# Mutating a minibinder against a sterol carrier protein

The starting design was a helical minibinder of 82 residues, modelled against a largely hydrophobic patch on a sterol carrier protein from Actinomycetes. All structures and effects on binding described here were computed rather than measured, and may be mistaken.

Target sequence: MPFTDTADATHYLASVFQAGFDDPEISPALAKSGLVLRMDVTEPELVMTVDLVNQTIHTGDSDSGAPEANMTLGLTADTANRFWQGKVSVPLAVARGQIKLGGALPKLIALLPSAKPIQQRYVATLAADGRADLIA

Starting binder: NPLDIFTKEEEERFFIELKNSIKERLGEEKYGEFSLEELKKILRNYQRSVAEYGFEEDKDIFMRFFFNHMSVEDFKEILKED

In silico complex, binder last:
Amino acid sequence: MPFTDTADATHYLASVFQAGFDDPEISPALAKSGLVLRMDVTEPELVMTVDLVNQTIHTGDSDSGAPEANMTLGLTADTANRFWQGKVSVPLAVARGQIKLGGALPKLIALLPSAKPIQQRYVATLAADGRADLIA
Amino acid sequence: NPLDIFTKEEEERFFIELKNSIKERLGEEKYGEFSLEELKKILRNYQRSVAEYGFEEDKDIFMRFFFNHMSVEDFKEILKED
């Protein structure tokens, strides 16, 4: 398990979405996606709802402020960490059951190119934070 | 159940599309590296994924995602997993 606890995993896995929201070259595509993502992460356990339309991040299983998700992602924290490092083939991970998908698949497919600029920066963020333990 | 959610016509169409995706995107030489039985195994893996994750109404969209973004290495990894 690469993260020390839920707070550690939440910090980094939410940071990638916040980086997209903060980047004017990425943010418009995220807002136009129409997606509200629910991420059911394991090892450690965390639930995160990312509203790409309104650009908010909600953590916790029963956050009363979280909007209804139209896309769900089920994966380990290790798989998520490796995805943001560009080390995961999404079609292969889905085929192997490493990523479980539900909901608005066409919207998710249209969004995937927007992840690339964020992936290009994630390893540098880990290195700058002294988290070589997370670098795959 | 993957057998219950695919018609024979759908299976034949998706098999043709899988073969075409490998030939057109990855090349005739790479296509020749796969036996007919290996290609059927890859198709069956796709069918299982559709059934397991509930994409029955989005089969064509999921097929295009699955087949068109897989590398040669990705296809070979599927074949290792029986």

The binder's fourth helix laid Ile61, Phe62, Phe65 and His69 across a surface formed by target Val90, Pro91, Val94, Leu105, Pro106, Ile109 and Leu112. On one side, binder Tyr53 and Phe55 reached the target strand carrying Lys100 and Leu101. On the other, helix 5 covered target Leu92, with binder Asp74 hydrogen-bonded to target Ser89, and binder Glu77 and Glu81 forming salt bridges with target Arg96.

Each step mutated the baseline, meaning the best binder so far, and was judged against it.

## Step 1: Asp58Asn

Asp58Asn was expected to reduce affinity and was set aside. This loop aspartate had only grazed target Pro106, and the variant could not be placed reliably. The amide kept the shape but removed the charge, so the charge may have mattered, though that faint contact did not explain why.

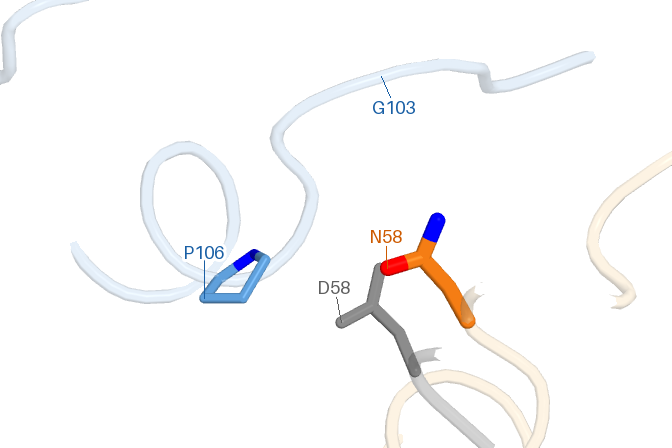
Asp58Asn, with the old side chain in gray, the new one in orange, and target Gly103 and Pro106 in blue. In every panel, a dashed line is a polar contact in that particular model; the discussion ignores those that don't recur across predictions.

## Step 2: Asp74Leu

A large reduction in affinity was expected from Asp74Leu, so the baseline stood. From helix 5, the aspartate had hydrogen-bonded to target Ser89 while resting against target Leu92. The variant's binding mode was uncertain, but losing the carboxylate that partnered the serine was a plausible cause.

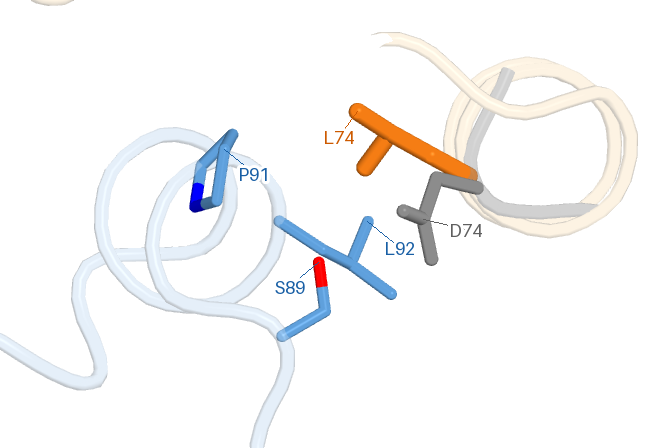
Asp74Leu, with the variant laid onto the earlier pose beside target Ser89, Pro91 and Leu92.

## Step 3: Phe65Val

Phe65Val was expected to reduce affinity and was not kept. The ring had extended from helix 4 to target Val90, Pro91, Ile109 and Leu112. No dependable model of the new complex emerged. Valine was probably too short to span that patch, and its branched side chain is also less suited to a helix.

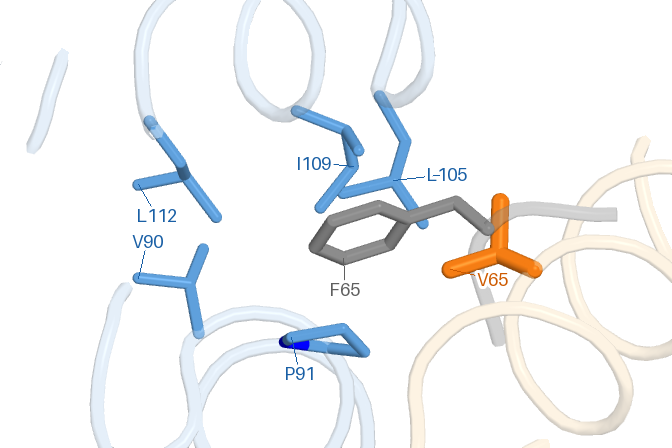
Phe65Val among target Val90, Pro91, Leu105, Ile109 and Leu112.

## Step 4: Lys8Glu

Reduced affinity was expected for Lys8Glu, and lysine stayed. This helix 1 residue had made no lasting contact with the target, and the variant's position was unresolved, so the contacts offered no explanation for the cost of reversing its charge.

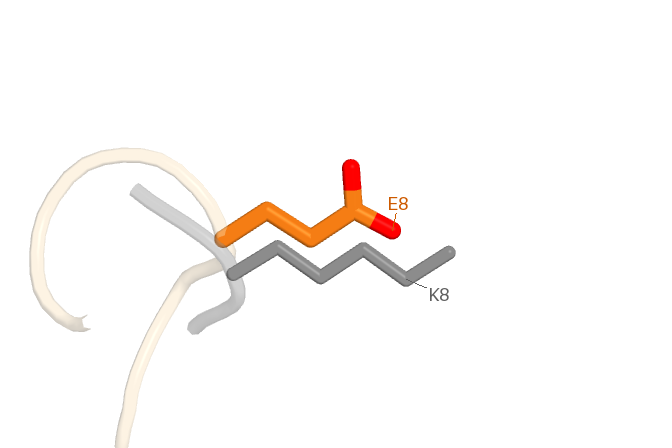
Lys8Glu, with no target residue near enough to be drawn.

## Step 5: Glu77Arg

Glu77Arg was expected to reduce affinity and was dropped. The glutamate, on helix 5, had lain against target Leu92 and Arg96 and formed a salt bridge with the latter. The variant could not be positioned with confidence, but it presumably replaced that attraction with repulsion between arginines.

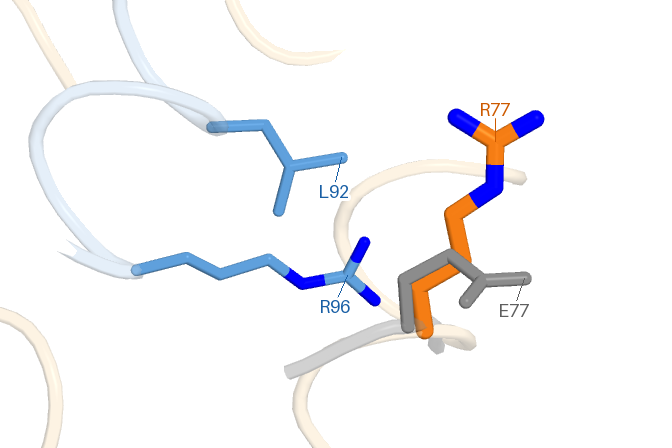
Glu77Arg beside target Leu92 and Arg96.

## Step 6: Tyr53Arg/Phe62Leu

Tyr53Arg/Phe62Leu was expected to enhance affinity greatly and became the baseline. On helix 3, Tyr53 had leaned on target Val94 and Lys100, whereas the arginine hydrogen-bonded to the backbone of target Arg96 and lay against Gly97. On helix 4, Leu62 kept the phenylalanine's contact with target Leu105 but gave up Val94.

The neighbours adjusted too. Binder Ser49 met target Ala95 and hydrogen-bonded to its backbone, binder Asp58 reached target Leu105, and binder Phe55 lost touch with target Gly102 and Leu105. Removing aromatic bulk may have let helix 3 settle against exposed target backbone, but neither mutation was tested alone.

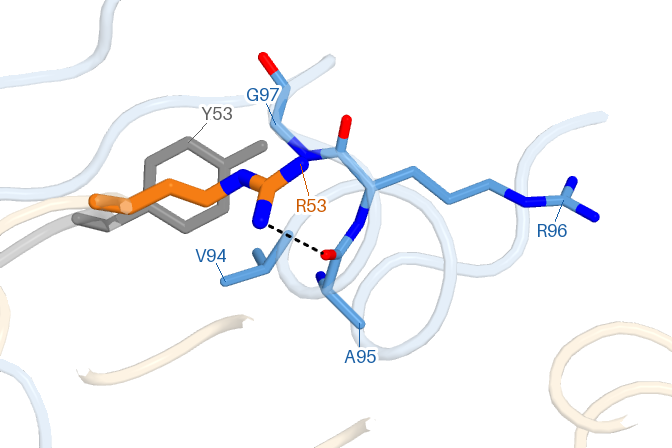
Tyr53Arg, with the old binder laid onto the new pose beside target Val94, Ala95, Arg96 and Gly97.

## Step 7: Phe55Tyr

A large enhancement in affinity was expected from Phe55Tyr, which was carried forward. In the baseline, this loop phenylalanine only brushed target Val94 and Leu101. Tyrosine packed against both and hydrogen-bonded to the Leu101 backbone. It probably suited the site by offering a ring to the nonpolar side chains and a hydroxyl to the strand's polar main chain.

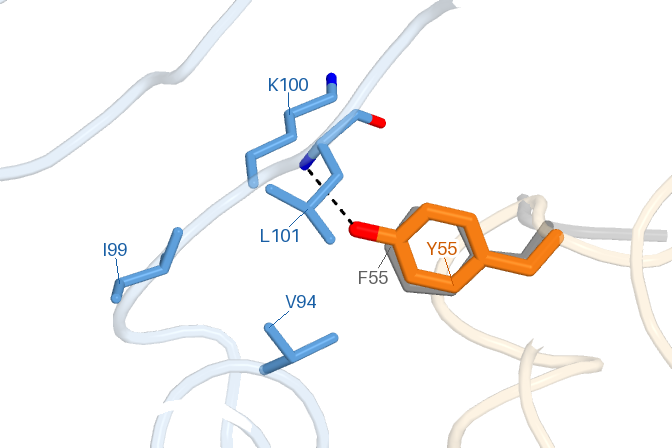
Phe55Tyr with target Val94, Ile99, Lys100 and Leu101.

## Step 8: Leu36Glu

Leu36Glu was expected to leave affinity about the same, and the baseline held. Neither side chain at this helix 3 position engaged the target consistently, which may be why swapping a hydrophobic group for a charge mattered so little.

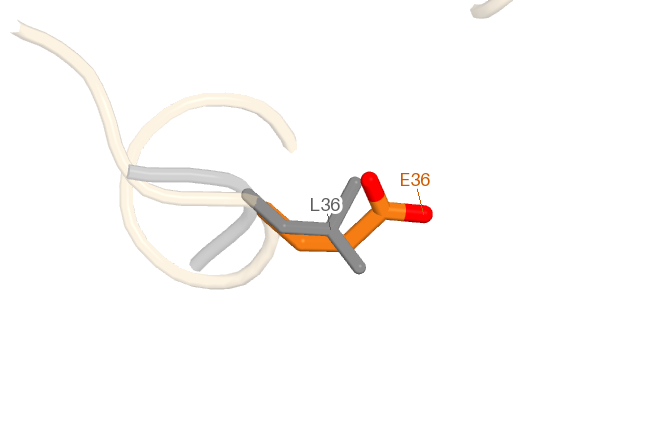
Leu36Glu, with no target residue close enough to show.

## Step 9: Asp74Lys

Asp74Lys was expected to reduce affinity sharply and was discarded. A long, positive side chain replaced the short, negative one that had met target Ser89 and Leu92. The resulting complex was too uncertain to interpret, but a charged lysine cannot accept a hydrogen bond from serine as a carboxylate can.

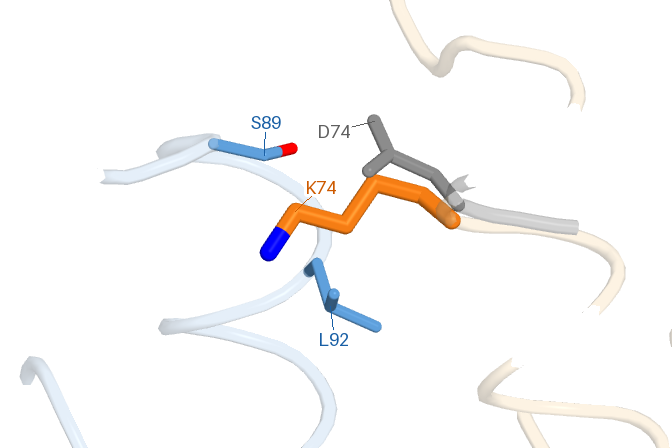
Asp74Lys, with the variant superposed on the earlier pose near target Ser89 and Leu92.

## Step 10: Asp74Phe

With Asp74Phe, affinity was expected to be greatly reduced, so aspartate remained. A ring might in principle have covered target Leu92, but it had no polar group to offer target Ser89. That explanation stayed tentative, since the variant found no well-defined placement.

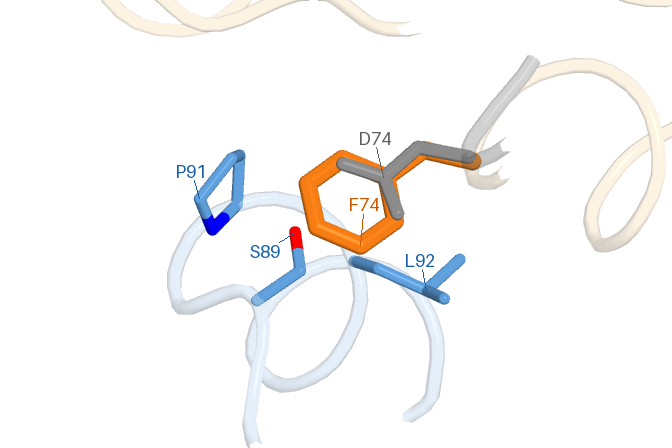
Asp74Phe, with the variant overlaid on the earlier pose by target Ser89, Pro91 and Leu92.

## Step 11: Phe65Tyr

Little change in affinity was expected from Phe65Tyr, and it was not adopted. Tyrosine preserved the contacts with target Val90, Pro91 and Ile109, though not Leu112. Set beside the valine result, this suggested that a large ring mattered more than its exact set of neighbours.

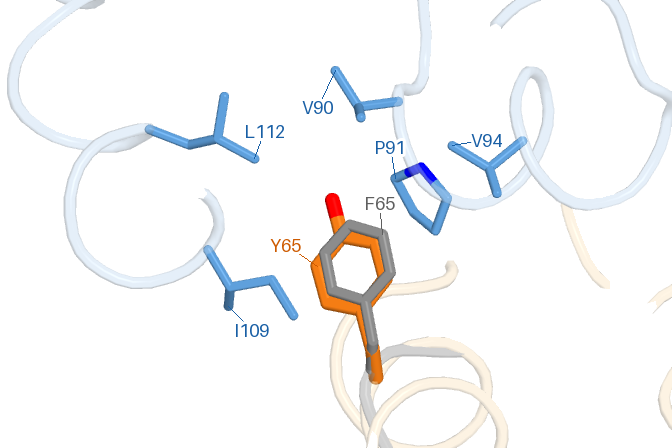
Phe65Tyr among target Val90, Pro91, Val94, Ile109 and Leu112.

## Step 12: Asp74Met

Asp74Met was expected to reduce affinity substantially and was left behind. Methionine still touched target Ser89 and Leu92, but the hydrogen bond to the serine was gone. Helix 3 also sat differently: binder Tyr46 came against target Pro91, Leu92 and Ala95, while binder Ser49 lost its hydrogen bond to the target backbone at Ala95, and binder Arg53 lost those it had been making at Ala95 and Arg96. The added packing apparently could not replace these polar interactions, hinting that the aspartate helped set the register of the wider interface.

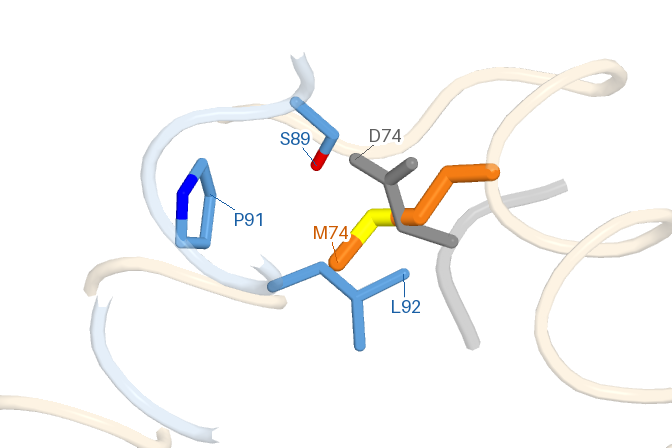
Asp74Met next to target Ser89, Pro91 and Leu92.

## Step 13: Asp74Asn

A steep reduction in affinity was expected for Asp74Asn, and the baseline was unchanged. Asparagine matches aspartate in size and can form hydrogen bonds, yet this variant gave no trustworthy arrangement on the target. The likely requirement opposite target Ser89 was therefore the carboxylate itself, a stronger acceptor than a neutral amide.

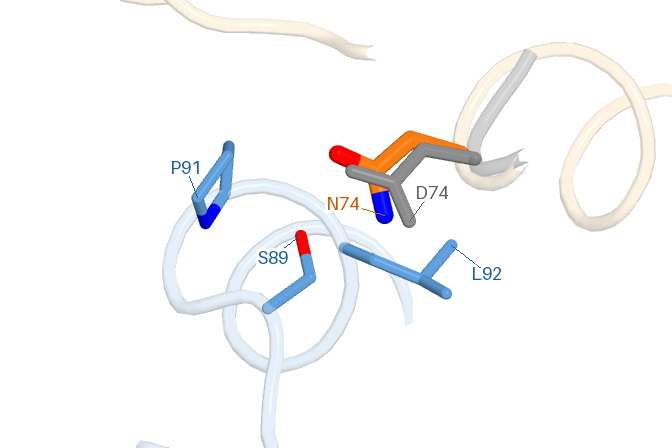
Asp74Asn, with the variant placed on the earlier pose alongside target Ser89, Pro91 and Leu92.

## Step 14: Tyr46Leu

Tyr46Leu was expected to enhance affinity and joined the baseline. The tyrosine on helix 3 had made no persistent target contact, and leucine only skimmed target Ala95, while binder Met70 lost its contact with target Leu92. These changes did not account for the gain. A smaller residue that favors helices may simply have fitted better at the interface's edge.

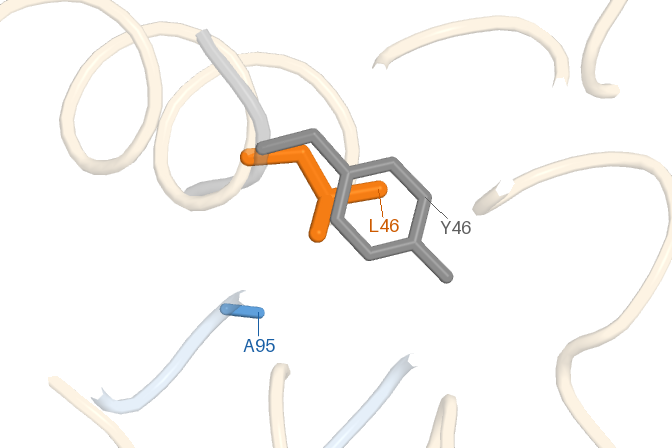
Tyr46Leu near target Ala95.

## Step 15: Ile61Leu/Phe65Asn

Ile61Leu/Phe65Asn was expected to reduce affinity severely and was rejected. On helix 4, Leu61 lost the isoleucine's contact with target Pro106. Asn65 left the patch of target Val90, Pro91, Ile109 and Leu112 and lay against Leu105 and Pro106 instead.

Elsewhere, binder Phe66 met target Leu105, binder His69 met target Ile109, and binder Glu77 gained a backbone hydrogen bond to target Arg96. Binder Tyr55 lost both its packing and its hydrogen bond at target Leu101, and binder Asp58 left target Leu105. Replacing a hydrophobic ring with a small amide could have driven this rearrangement, although the two mutations' effects could not be separated.

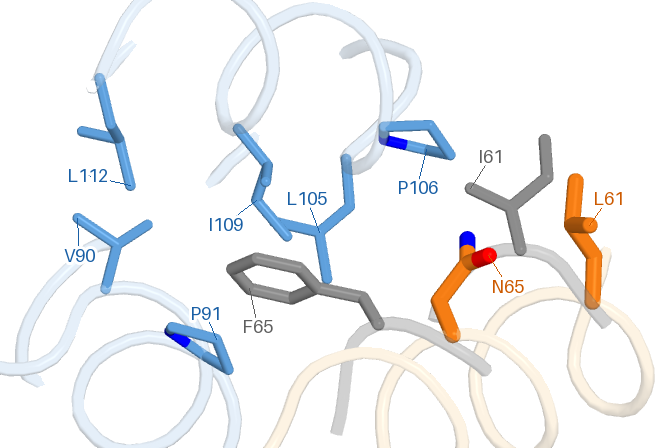
Ile61Leu/Phe65Asn with target Val90, Pro91, Leu105, Pro106, Ile109 and Leu112.

## Step 16: Glu56Ala/Ile61Val

Affinity was expected to hold roughly steady with Glu56Ala/Ile61Val, and neither mutation was retained. Binder position 56, in a loop, had no stable target contact before or after. Val61 rested on target Pro106 as isoleucine had, suggesting that the shorter branched side chain sufficed.

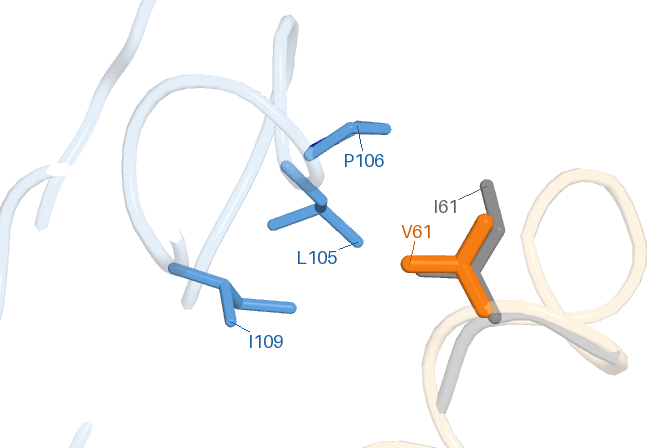
Ile61Val beside target Leu105, Pro106 and Ile109.

## Step 17: Arg53Asn

Arg53Asn was expected to make little difference to affinity, so arginine stayed. It had hydrogen-bonded to the backbone of target Ala95 and Arg96 and packed against Arg96 and Gly97. Asparagine made only glancing contact with target Val94, Ala95, Gly97 and Lys100. The arginine's hydrogen bonds thus seemed dispensable here, a reason not to credit them with the gain in step 6.

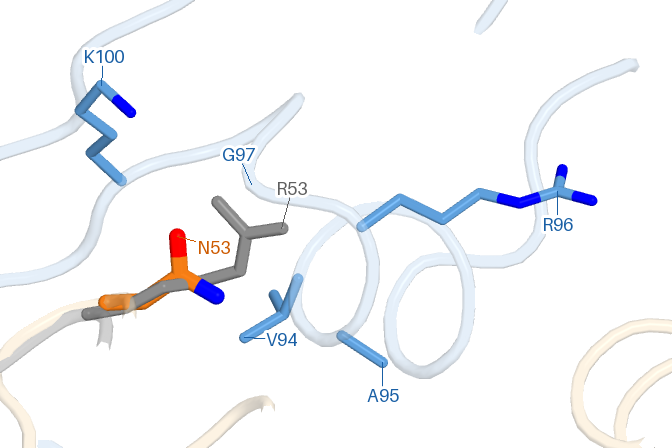
Arg53Asn with target Val94, Ala95, Arg96, Gly97 and Lys100.

## Step 18: Phe14Tyr/Tyr31Phe

No appreciable change in affinity was expected from Phe14Tyr/Tyr31Phe, and the baseline stood. The pair added a hydroxyl on helix 1 and removed one on helix 2, at positions that made no sustained contact with the target in either form.

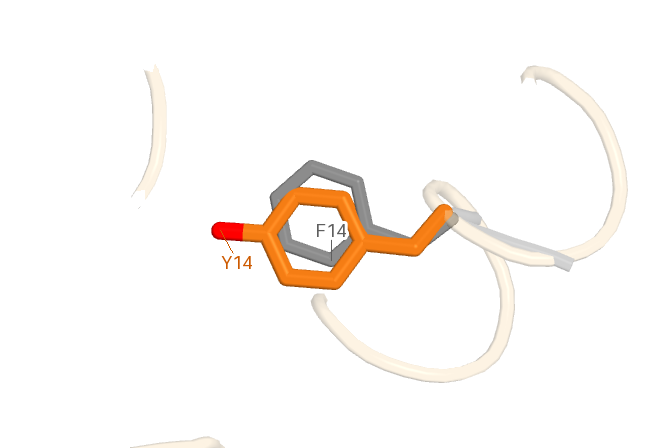
Phe14Tyr, with no target residue within drawing distance.

## Step 19: Phe65Tyr

Repeated on the baseline that now carried Leu46, Phe65Tyr was expected to leave affinity essentially unchanged and was not kept. Tyrosine held on to target Pro91 and Ile109 but lost Val90 and Leu112, and the salt bridge from binder Glu81 to target Arg96 disappeared. An aromatic ring again seemed sufficient, and that salt bridge may have contributed little.

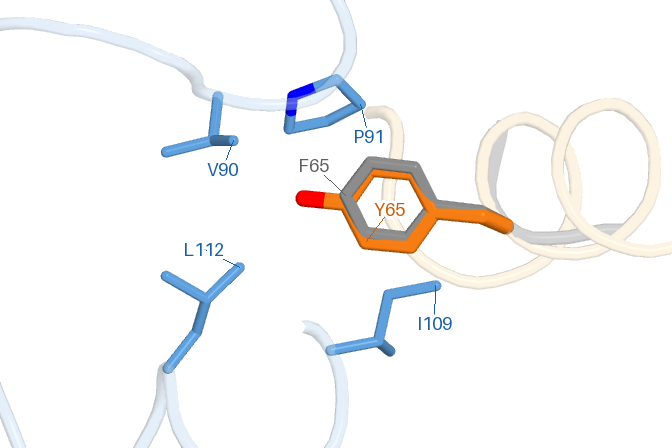
Phe65Tyr with target Val90, Pro91, Ile109 and Leu112.

## The best design: Tyr46Leu/Tyr53Arg/Phe55Tyr/Phe62Leu

The baseline set in step 14 ranked best in the series, with greatly enhanced predicted affinity relative to the start.

Its sequence: NPLDIFTKEEEERFFIELKNSIKERLGEEKYGEFSLEELKKILRNLQRSVAERGYEEDKDILMRFFFNHMSVEDFKEILKED

In this confidently modelled complex, helix 4 covered the hydrophobic patch, with binder Phe66 lying against target Pro91, Val94 and Ala95. Helix 3 and the following loop hydrogen-bonded to the target backbone, while helix 5 engaged target Ser89, Leu92 and Arg96.

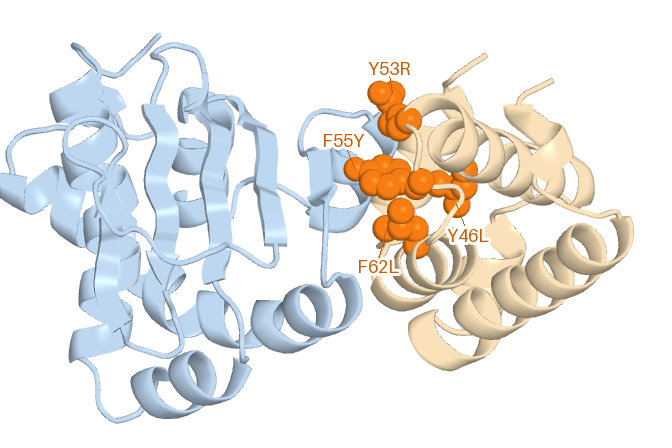
The whole final complex, with the target in pale blue, the binder in pale orange and the side chains that differ from the start as orange spheres.

## What this target wants from a binder

The predictions most clearly favored aspartate at binder position 74, opposite target Ser89: leucine, lysine, phenylalanine, methionine and even asparagine all fared far worse. They also favored an aromatic ring at binder position 65 over target Pro91 and Ile109, tyrosine at binder position 55 to reach the backbone of target Leu101, and glutamate rather than arginine at binder position 77, facing target Arg96.

Around these anchors on the binder, leucine was preferred to tyrosine at 46, and Arg53 with Leu62 to the original aromatic pair. Position 53 also tolerated asparagine, and position 61 accepted valine alongside Glu56Ala. The changes to avoid, by these predictions, were replacing the carboxylate at 74, shrinking the side chain at 65 and reversing the charge at 77, along with Asp58Asn and Lys8Glu, whose costs the contacts left unexplained.